# Redesigning a nanobody against NADH-flavin reductase

The nanobody covered a patch of helices and loops on the NADH-flavin reductase of Corynebacterium callunae, where hydrophobic side chains lie among polar groups and exposed backbone. All structures and binding effects here were inferred by computation, not observed.

Target sequence: MAVVRDGAKARDLFGEDAVIIEKDALELASTDLAGLEVVVNAFSTSPDTAEKHIELSRNLVAAASANTRLVFILGAGSLTNPETGRPFVEVLRELPDAAAWINIPEQQFKQLEYLRTVDDVQWVGVSPQAQYPAEGPATTPQLGTDSLLLAADGQSHTTAGTMAIAIVDEIENPQHRNTRFTVSDA

Starting nanobody: QVQLVESGGGLVQPGGSLRLSCAASGIFLGLFFFGWYRQAPGKQRELVARSLSPSLLSYADSVKGRFTISRDNDKSTVYLQMNSLKPEDTAVYYCNIGLSHSDGWYYFDSWGQGTQVTVSS

Co-folded model of the target and the binder:
């Protein structure tokens, strides 16, 4: 099952096995998740509402049964920048007009910090790289743990297609438990 | 703080060539998309070329086959090679660098001060 803002997009990415819940994710209860083996959180926010990332995560954790595995699509801000050894969000803070949007990667970083305290529900977090375009070719996912990566072209990006492949691969053959991994295009 | 400085503009005859440069200080270019825009007097700023990735390039129809966008990450510099210049290419050219996601998770655009390109006989 997937909690996604665009039901048609979710079926295009994850196929017919995706069950789309179009309910406000903050109103989800254990009955909404009953019988589901996998729940994908693909929720996004505006900067003004970015605290919802943490609230939604708490709600999903509270609603999930022991047989449910939670998959969170996270942001890249918590990835280590190899150039500095510091989080990518520190680069983002220094960009012009960052105040208008920085709350999103900040709250997604705090979302990951919260998830790392969760040990009684199965979860996995998946972060894209610096660029996360909807367009572009799907490639063989290149996996990492906590760092920004460069694709073969020397740039840091993950297309939506590559991300979808990596998520489906993890769902079908789990390799990560209660941790975050990152995905790069080839 | 990110700073963008365009250079390489000038006066050139029709059919000539120029290479514009955009030096980007304070950032590693491999993390960002980049592009070139131009604005002629009395007109709106328009896209000339943009690179989201090597496999996702956009060019304005009026410059396809004549202009080439590229980068040198080691020098933190973005380029626009302009060949077969025409009088209608006369404009102030701006480089643009940014970070965007299709789902609107976060956006950033930064613009340089521009460099003048004048194509006249």
């Amino acid at each position: 099952m997937a909690v996604v803002r665009d039901g048609a997009k979710a079926r295009d990415l994850f196929g017919e096995d995706a069950v789309i819940i179009e309910k406000d994710a903050l109103e989800l209860a254990s009955t909404d998740l009953a019988g589901l083996e996998v729940v994908v959180n693909a929720f996004s926010t505006s900067p003004d509402t970015a605290e919802k990332h943490i609230e939604l995560s708490r709600n999903l954790v509270a609603a999930a049964s022991a047989n449910t595995r939670l998959v969170f699509i996270l942001g890249a801000g918590s990835l280590t920048n190899p150039e500095t050894g510091r989080p990518f969000v520190e680069v983002l803070r220094e960009l012009p007009d960052a105040a208008a949007w920085i709350n999103i990667p900040e709250q997604q970083f705090k979302q990951l910090e919260y998830l790392r305290t969760v040990d009684d529900v199965q979860w996995v977090g998946v972060s894209p790289q610096a660029q996360y375009p909807a367009e572009g070719p799907a490639t063989t996912p290149q996996l990492g743990t906590d760092s920004l990566l460069l694709a073969a072209d020397g740039q840091s990006h993950t297309t939506a297609g590559t991300m979808a492949i990596a998520i489906v691969d993890e769902i079908e053959n789990p390799q990560h438990r209660n941790t975050r991994f990152t995905v790069s295009d080839a | 703080q990110v700073q963008l400085v365009e250079s390489g503009g000038g006066l050139v005859q029709p059919g000539g060539s120029l290479r514009l440069s955009c030096a980007a200080s304070g950032i590693f270019l491999g993390l960002f998309f980049f592009g070139w825009y131009r604005q002629a007097p009395g007109k709106q700023r328009e896209l000339v070329a943009r690179s989201l990735s090597p496999s996702l390039l956009s060019y304005a129809d009026s410059v396809k086959g004549r202009f080439t966008i590229s980068r040198d990450n080691d020098k933190s510099t973005v380029y626009l090679q302009m060949n077969s210049l025409k009088p209608e290419d006369t404009a102030v050219y701006y480089c643009n660098i940014g970070l965007s996601h299709s789902d609107g998770w976060y956006y950033f655009d930064s613009w340089g001060q521009g460099t003048q390109v004048t194509v006249s006989s």

Residues are numbered sequentially along each chain, without an antibody numbering scheme. Every replacement was made in the nanobody, and each variant was built on and compared with the best design so far.

## CDR1 and its neighbours

The first variant combined F32N in CDR1 with Y107D in CDR3 and was far less likely to bind, by the model. F32 had packed against target L95, and Y107 had formed a backbone hydrogen bond with target W101. Afterwards the nanobody could not be placed with confidence. Trading two rings for small polar groups probably removed hydrophobic support, though neither replacement was tested alone.

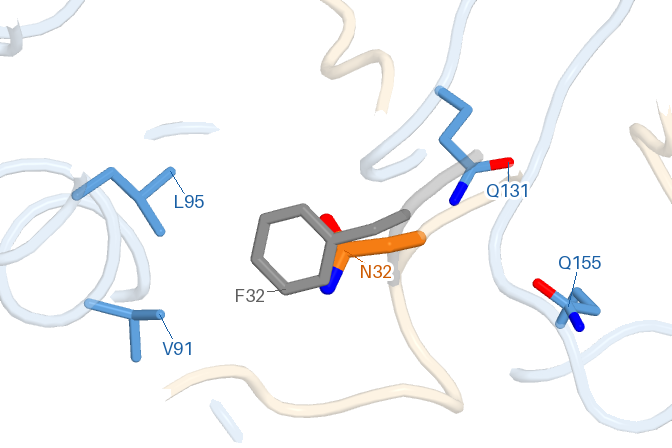
F32N near target V91, L95, Q131 and Q155, with the old side chain gray, the new one orange and the target's residues blue. Dashes in these pictures mark polar contacts in a single prediction; the discussion ignores those that don't recur across predictions.

G30N left the predicted chance of binding about the same. The asparagine kept the glycine's backbone hydrogen bond with target S156 and added packing against target L150 and Q155. Nanobody Y107 lost its bond to target W101, perhaps offsetting the gain. G30 stayed.

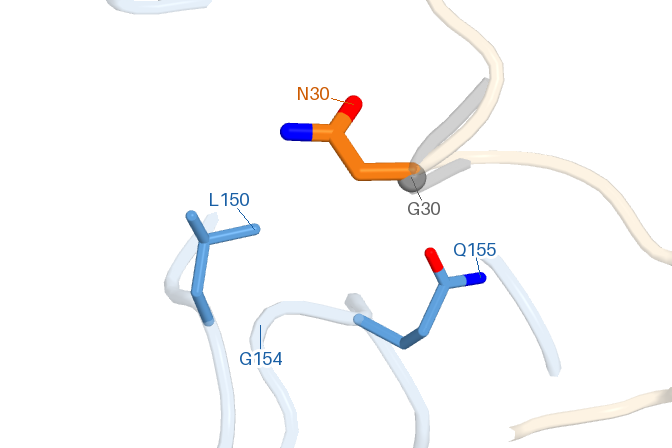
G30N beside target L150, G154 and Q155.

With F33Y, also in CDR1, the model judged binding more likely. The phenylalanine had only grazed target Q131, whereas the tyrosine packed against it. A ring bearing a hydroxyl plausibly suits this polar neighbour, although no new hydrogen bond appeared. F33Y was carried forward.

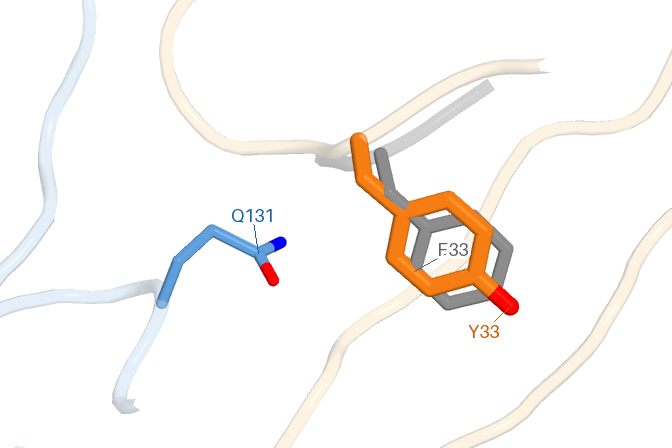
F33Y beside target Q131.

G30L made the nanobody less likely to bind in the model. The leucine retained the bond with target S156 and packed on target L150, but nanobody F28 lost L150 and Y33 lost target Q131. Since asparagine had been tolerated, the trouble may have been a branched hydrophobic group displacing its neighbours.

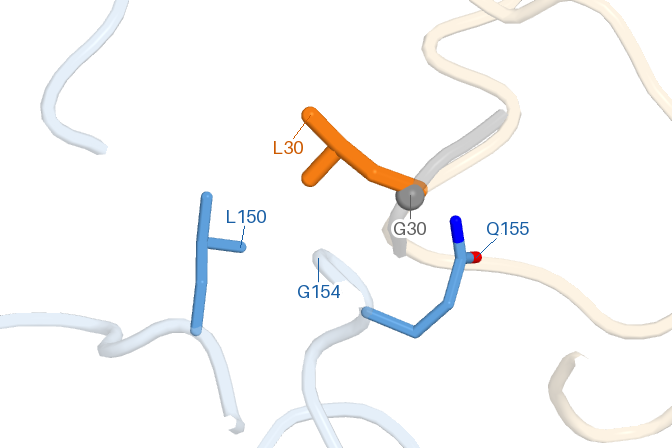
G30L beside target L150, G154 and Q155.

## CDR2 and the adjoining loops

Pairing F28I in CDR1 with P54A in CDR2 barely changed the modelled likelihood of binding. Position 28 exchanged target L150 for E83. The alanine kept the proline's packing on target D153 and added a backbone hydrogen bond to it, while nanobody F108 lost target W101. Gains and losses may have balanced, and neither replacement was kept.

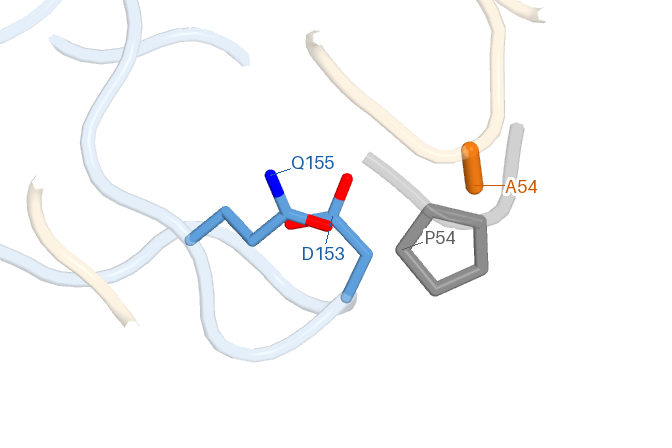
P54A beside target D153 and Q155.

The L56V variant was less likely to bind, by the model. Leucine had packed on target G136, but the shorter valine only brushed G136 and P137. Nanobody L31, Y33 and G98 also lost their contacts with target Q131, although F32 gained one. The lost reach may have unsettled the wider interface.

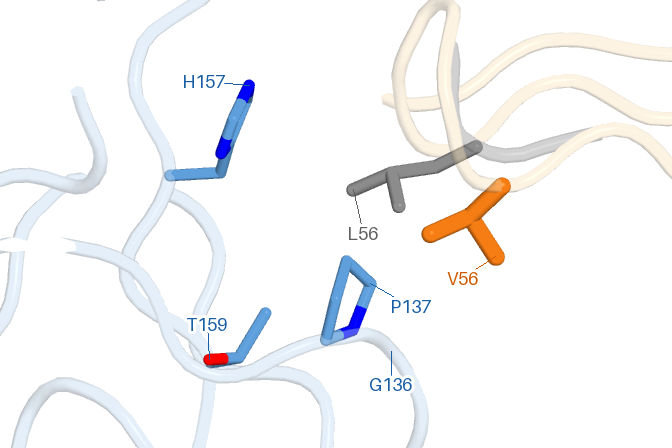
L56V near target G136, P137, H157 and T159.

S53G in CDR2 with S102L in CDR3 was predicted to be about as likely to bind as the best design so far, and was set aside. Position 53 hardly met the target either way. Leucine at 102 reproduced the serine's backbone hydrogen bond with target Y132 and its packing on Y132 and A134, so the extra bulk found no new partner.

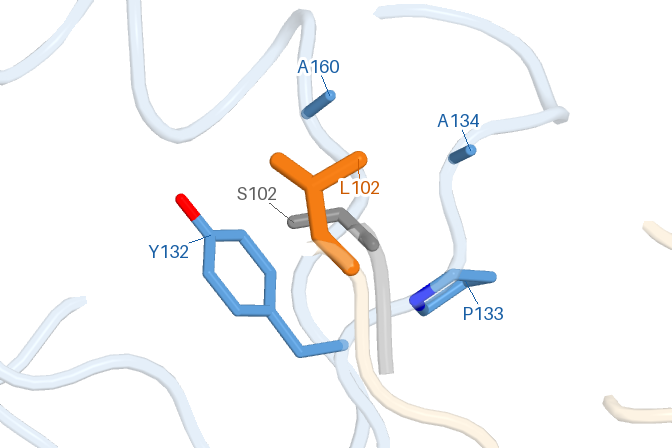
S102L near target Y132, P133, A134 and A160.

Binding became less likely, by the model, with S53A and the CDR3 replacement G98T. Position 53 remained marginal, and threonine preserved the glycine's backbone bond to target Q131. However, nanobody S100 lost its backbone bond with target Y132, and F108 lost target W101. A branched residue at 98 may have distorted CDR3, but the pair left the cause unresolved.

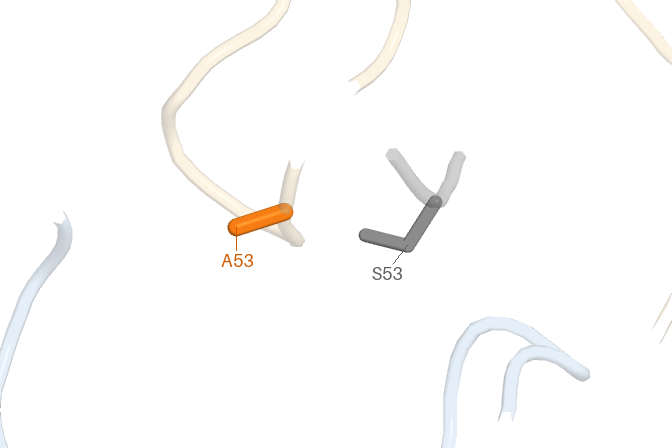
S53A, with the old binder superimposed on the new pose and no target residue near enough to be drawn.

## The surfaces around target F88 and W101

L31F in CDR1 together with F108Y in CDR3 gave a variant that the model rated more likely to bind. F31 kept the leucine's packing on target F88, A130 and L148 and its backbone bond to Q131, while also reaching N81 and S156. Y108 stayed on target W101 and exchanged L95 for I104 and P105. The nanobody's Q1 and V2 gained backbone bonds with target E94.

Both rings probably covered their surfaces more fully, though the credit could not be divided. Both replacements joined F33Y in the best design so far.

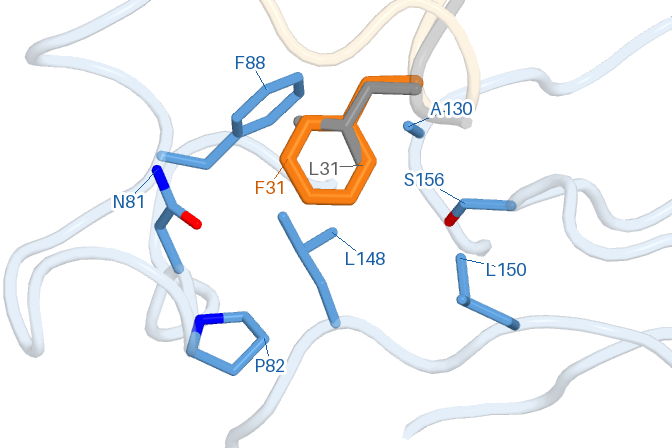
L31F among target N81, P82, F88, A130, L148, L150 and S156.

## The middle of CDR3

Combining S53G with D103H lowered the predicted likelihood of binding. Position 53 again made little contact. D103 had packed on target K9 and hydrogen-bonded to S44, whereas histidine only skimmed R5 and S44. The pose shifted, and the nanobody's N-terminus lost its bonds with target E94.

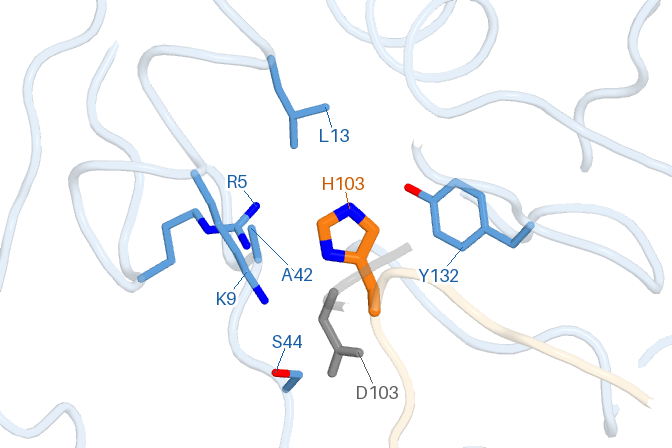
D103H near target R5, K9, L13, A42, S44 and Y132.

H101D with D103H came out about equally likely to bind in the model, and was not adopted. Position 101 scarcely touched target Y132 before or after. H103 packed on target S44, without the aspartate's hydrogen bond or its contact with target K9.

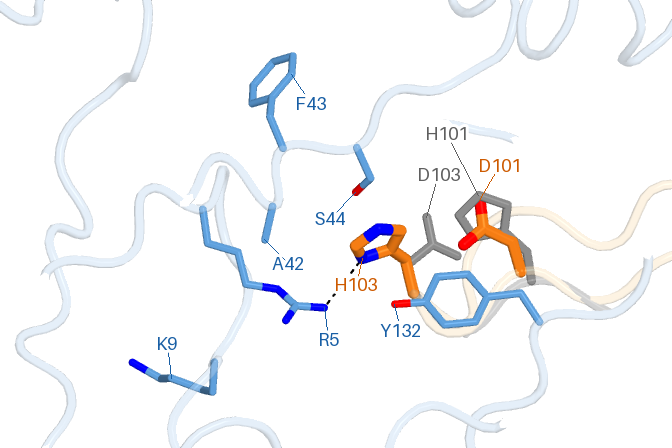
D103H and H101D, with target R5, K9, A42, F43, S44 and Y132.

D103H alone was less likely to bind, by the model. Histidine packed on target S44 and Y132, but the S44 hydrogen bond and K9 contact were again missing. Aspartate's negative charge plausibly suits the nearby lysine. In the preceding variant, D101 may have compensated by restoring the loop's charge, although the contacts did not show this.

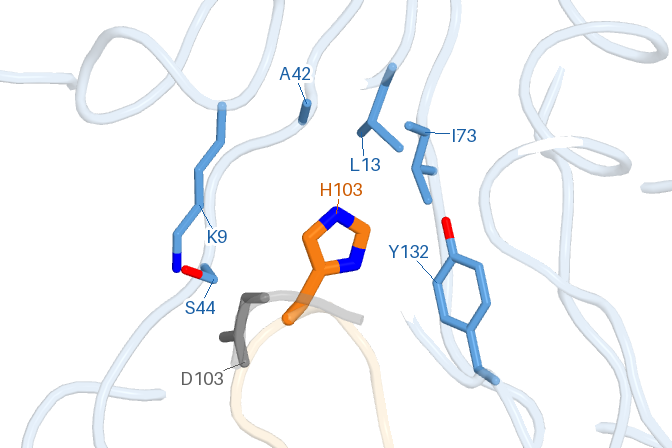
D103H near target K9, L13, A42, S44, I73 and Y132.

H101D alone made no real difference to the predicted chance of binding. Like the histidine, the aspartate lay at the fringe of the interface. Nanobody D103 gained a salt bridge with target R5, while framework R71 lost its packing on target Q155. H101 stayed.

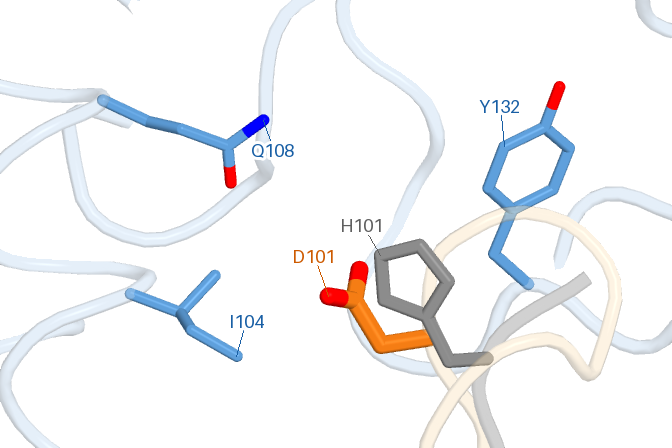
H101D near target I104, Q108 and Y132.

## Where CDR1 and CDR3 meet the helices

The model found G30S with Y108K less likely to bind. Serine kept the bond with target S156 and added a backbone bond to Q155. Lysine made no stable contact where tyrosine had covered target W101, I104 and P105, and nanobody F32 lost target F88. A flexible, charged chain seems a poor match for that hydrophobic surface, though G30S may have contributed.

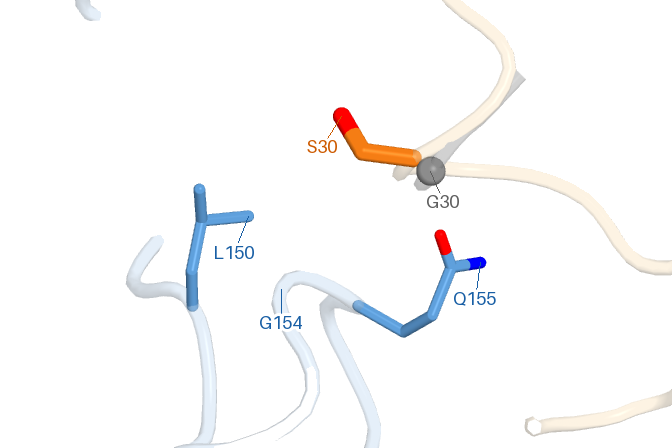
G30S beside target L150, G154 and Q155.

F32H with Y106I in CDR3 was far less likely to bind, by the model. F32 had packed on target F88, L92 and L95, of which the smaller, more polar histidine kept only L95. Y106 had rested on target S46, P47 and I104, while isoleucine found no lasting partner. Two aromatic footholds were eroded together, so their separate costs remained unknown.

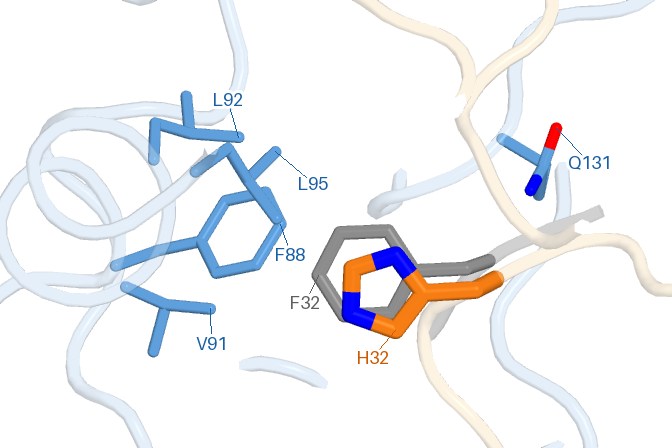
F32H near target F88, V91, L92, L95 and Q131.

## What this target wants from a binder

The best design overall carried L31F, F33Y and F108Y. By the model, it was far more likely to bind than the starting nanobody, with moderate confidence in its interface.

Final nanobody: QVQLVESGGGLVQPGGSLRLSCAASGIFLGFFYFGWYRQAPGKQRELVARSLSPSLLSYADSVKGRFTISRDNDKSTVYLQMNSLKPEDTAVYYCNIGLSHSDGWYYYDSWGQGTQVTVSS

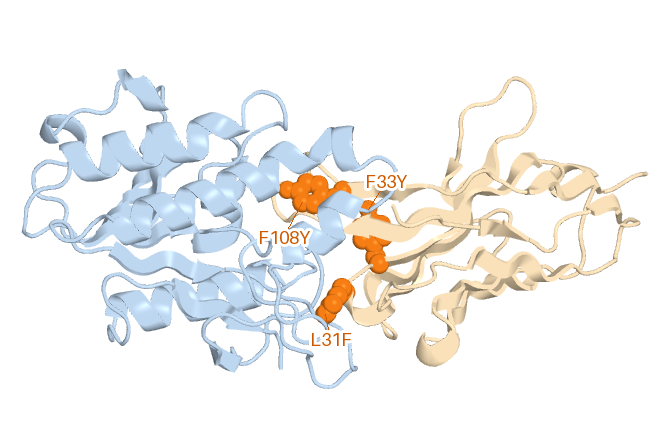
The whole final complex, with the target pale blue, the nanobody pale orange and side chains that differ from the start as orange spheres.

The predictions favored aromatic side chains on the target's hydrophobic patches: nanobody F31 against F88, A130 and L148, F32 against F88, L92 and L95, Y106 against P47 and I104, and Y108 against W101, I104 and P105. Support for these came from paired replacements, whereas tyrosine at 33, against target Q131, helped on its own.

They also favored aspartate at nanobody position 103 near target K9 and S44, and leucine over valine at 56. Backbone hydrogen bonds from nanobody positions 30, 31, 98, 100 and 102 to target S156, Q131 and Y132 completed the core. Positions 101 and 102 tolerated the changes tried, without benefit. The predictions argued against leucine at 30, histidine at 103 on its own, and exchanging the aromatic anchors for smaller or charged side chains.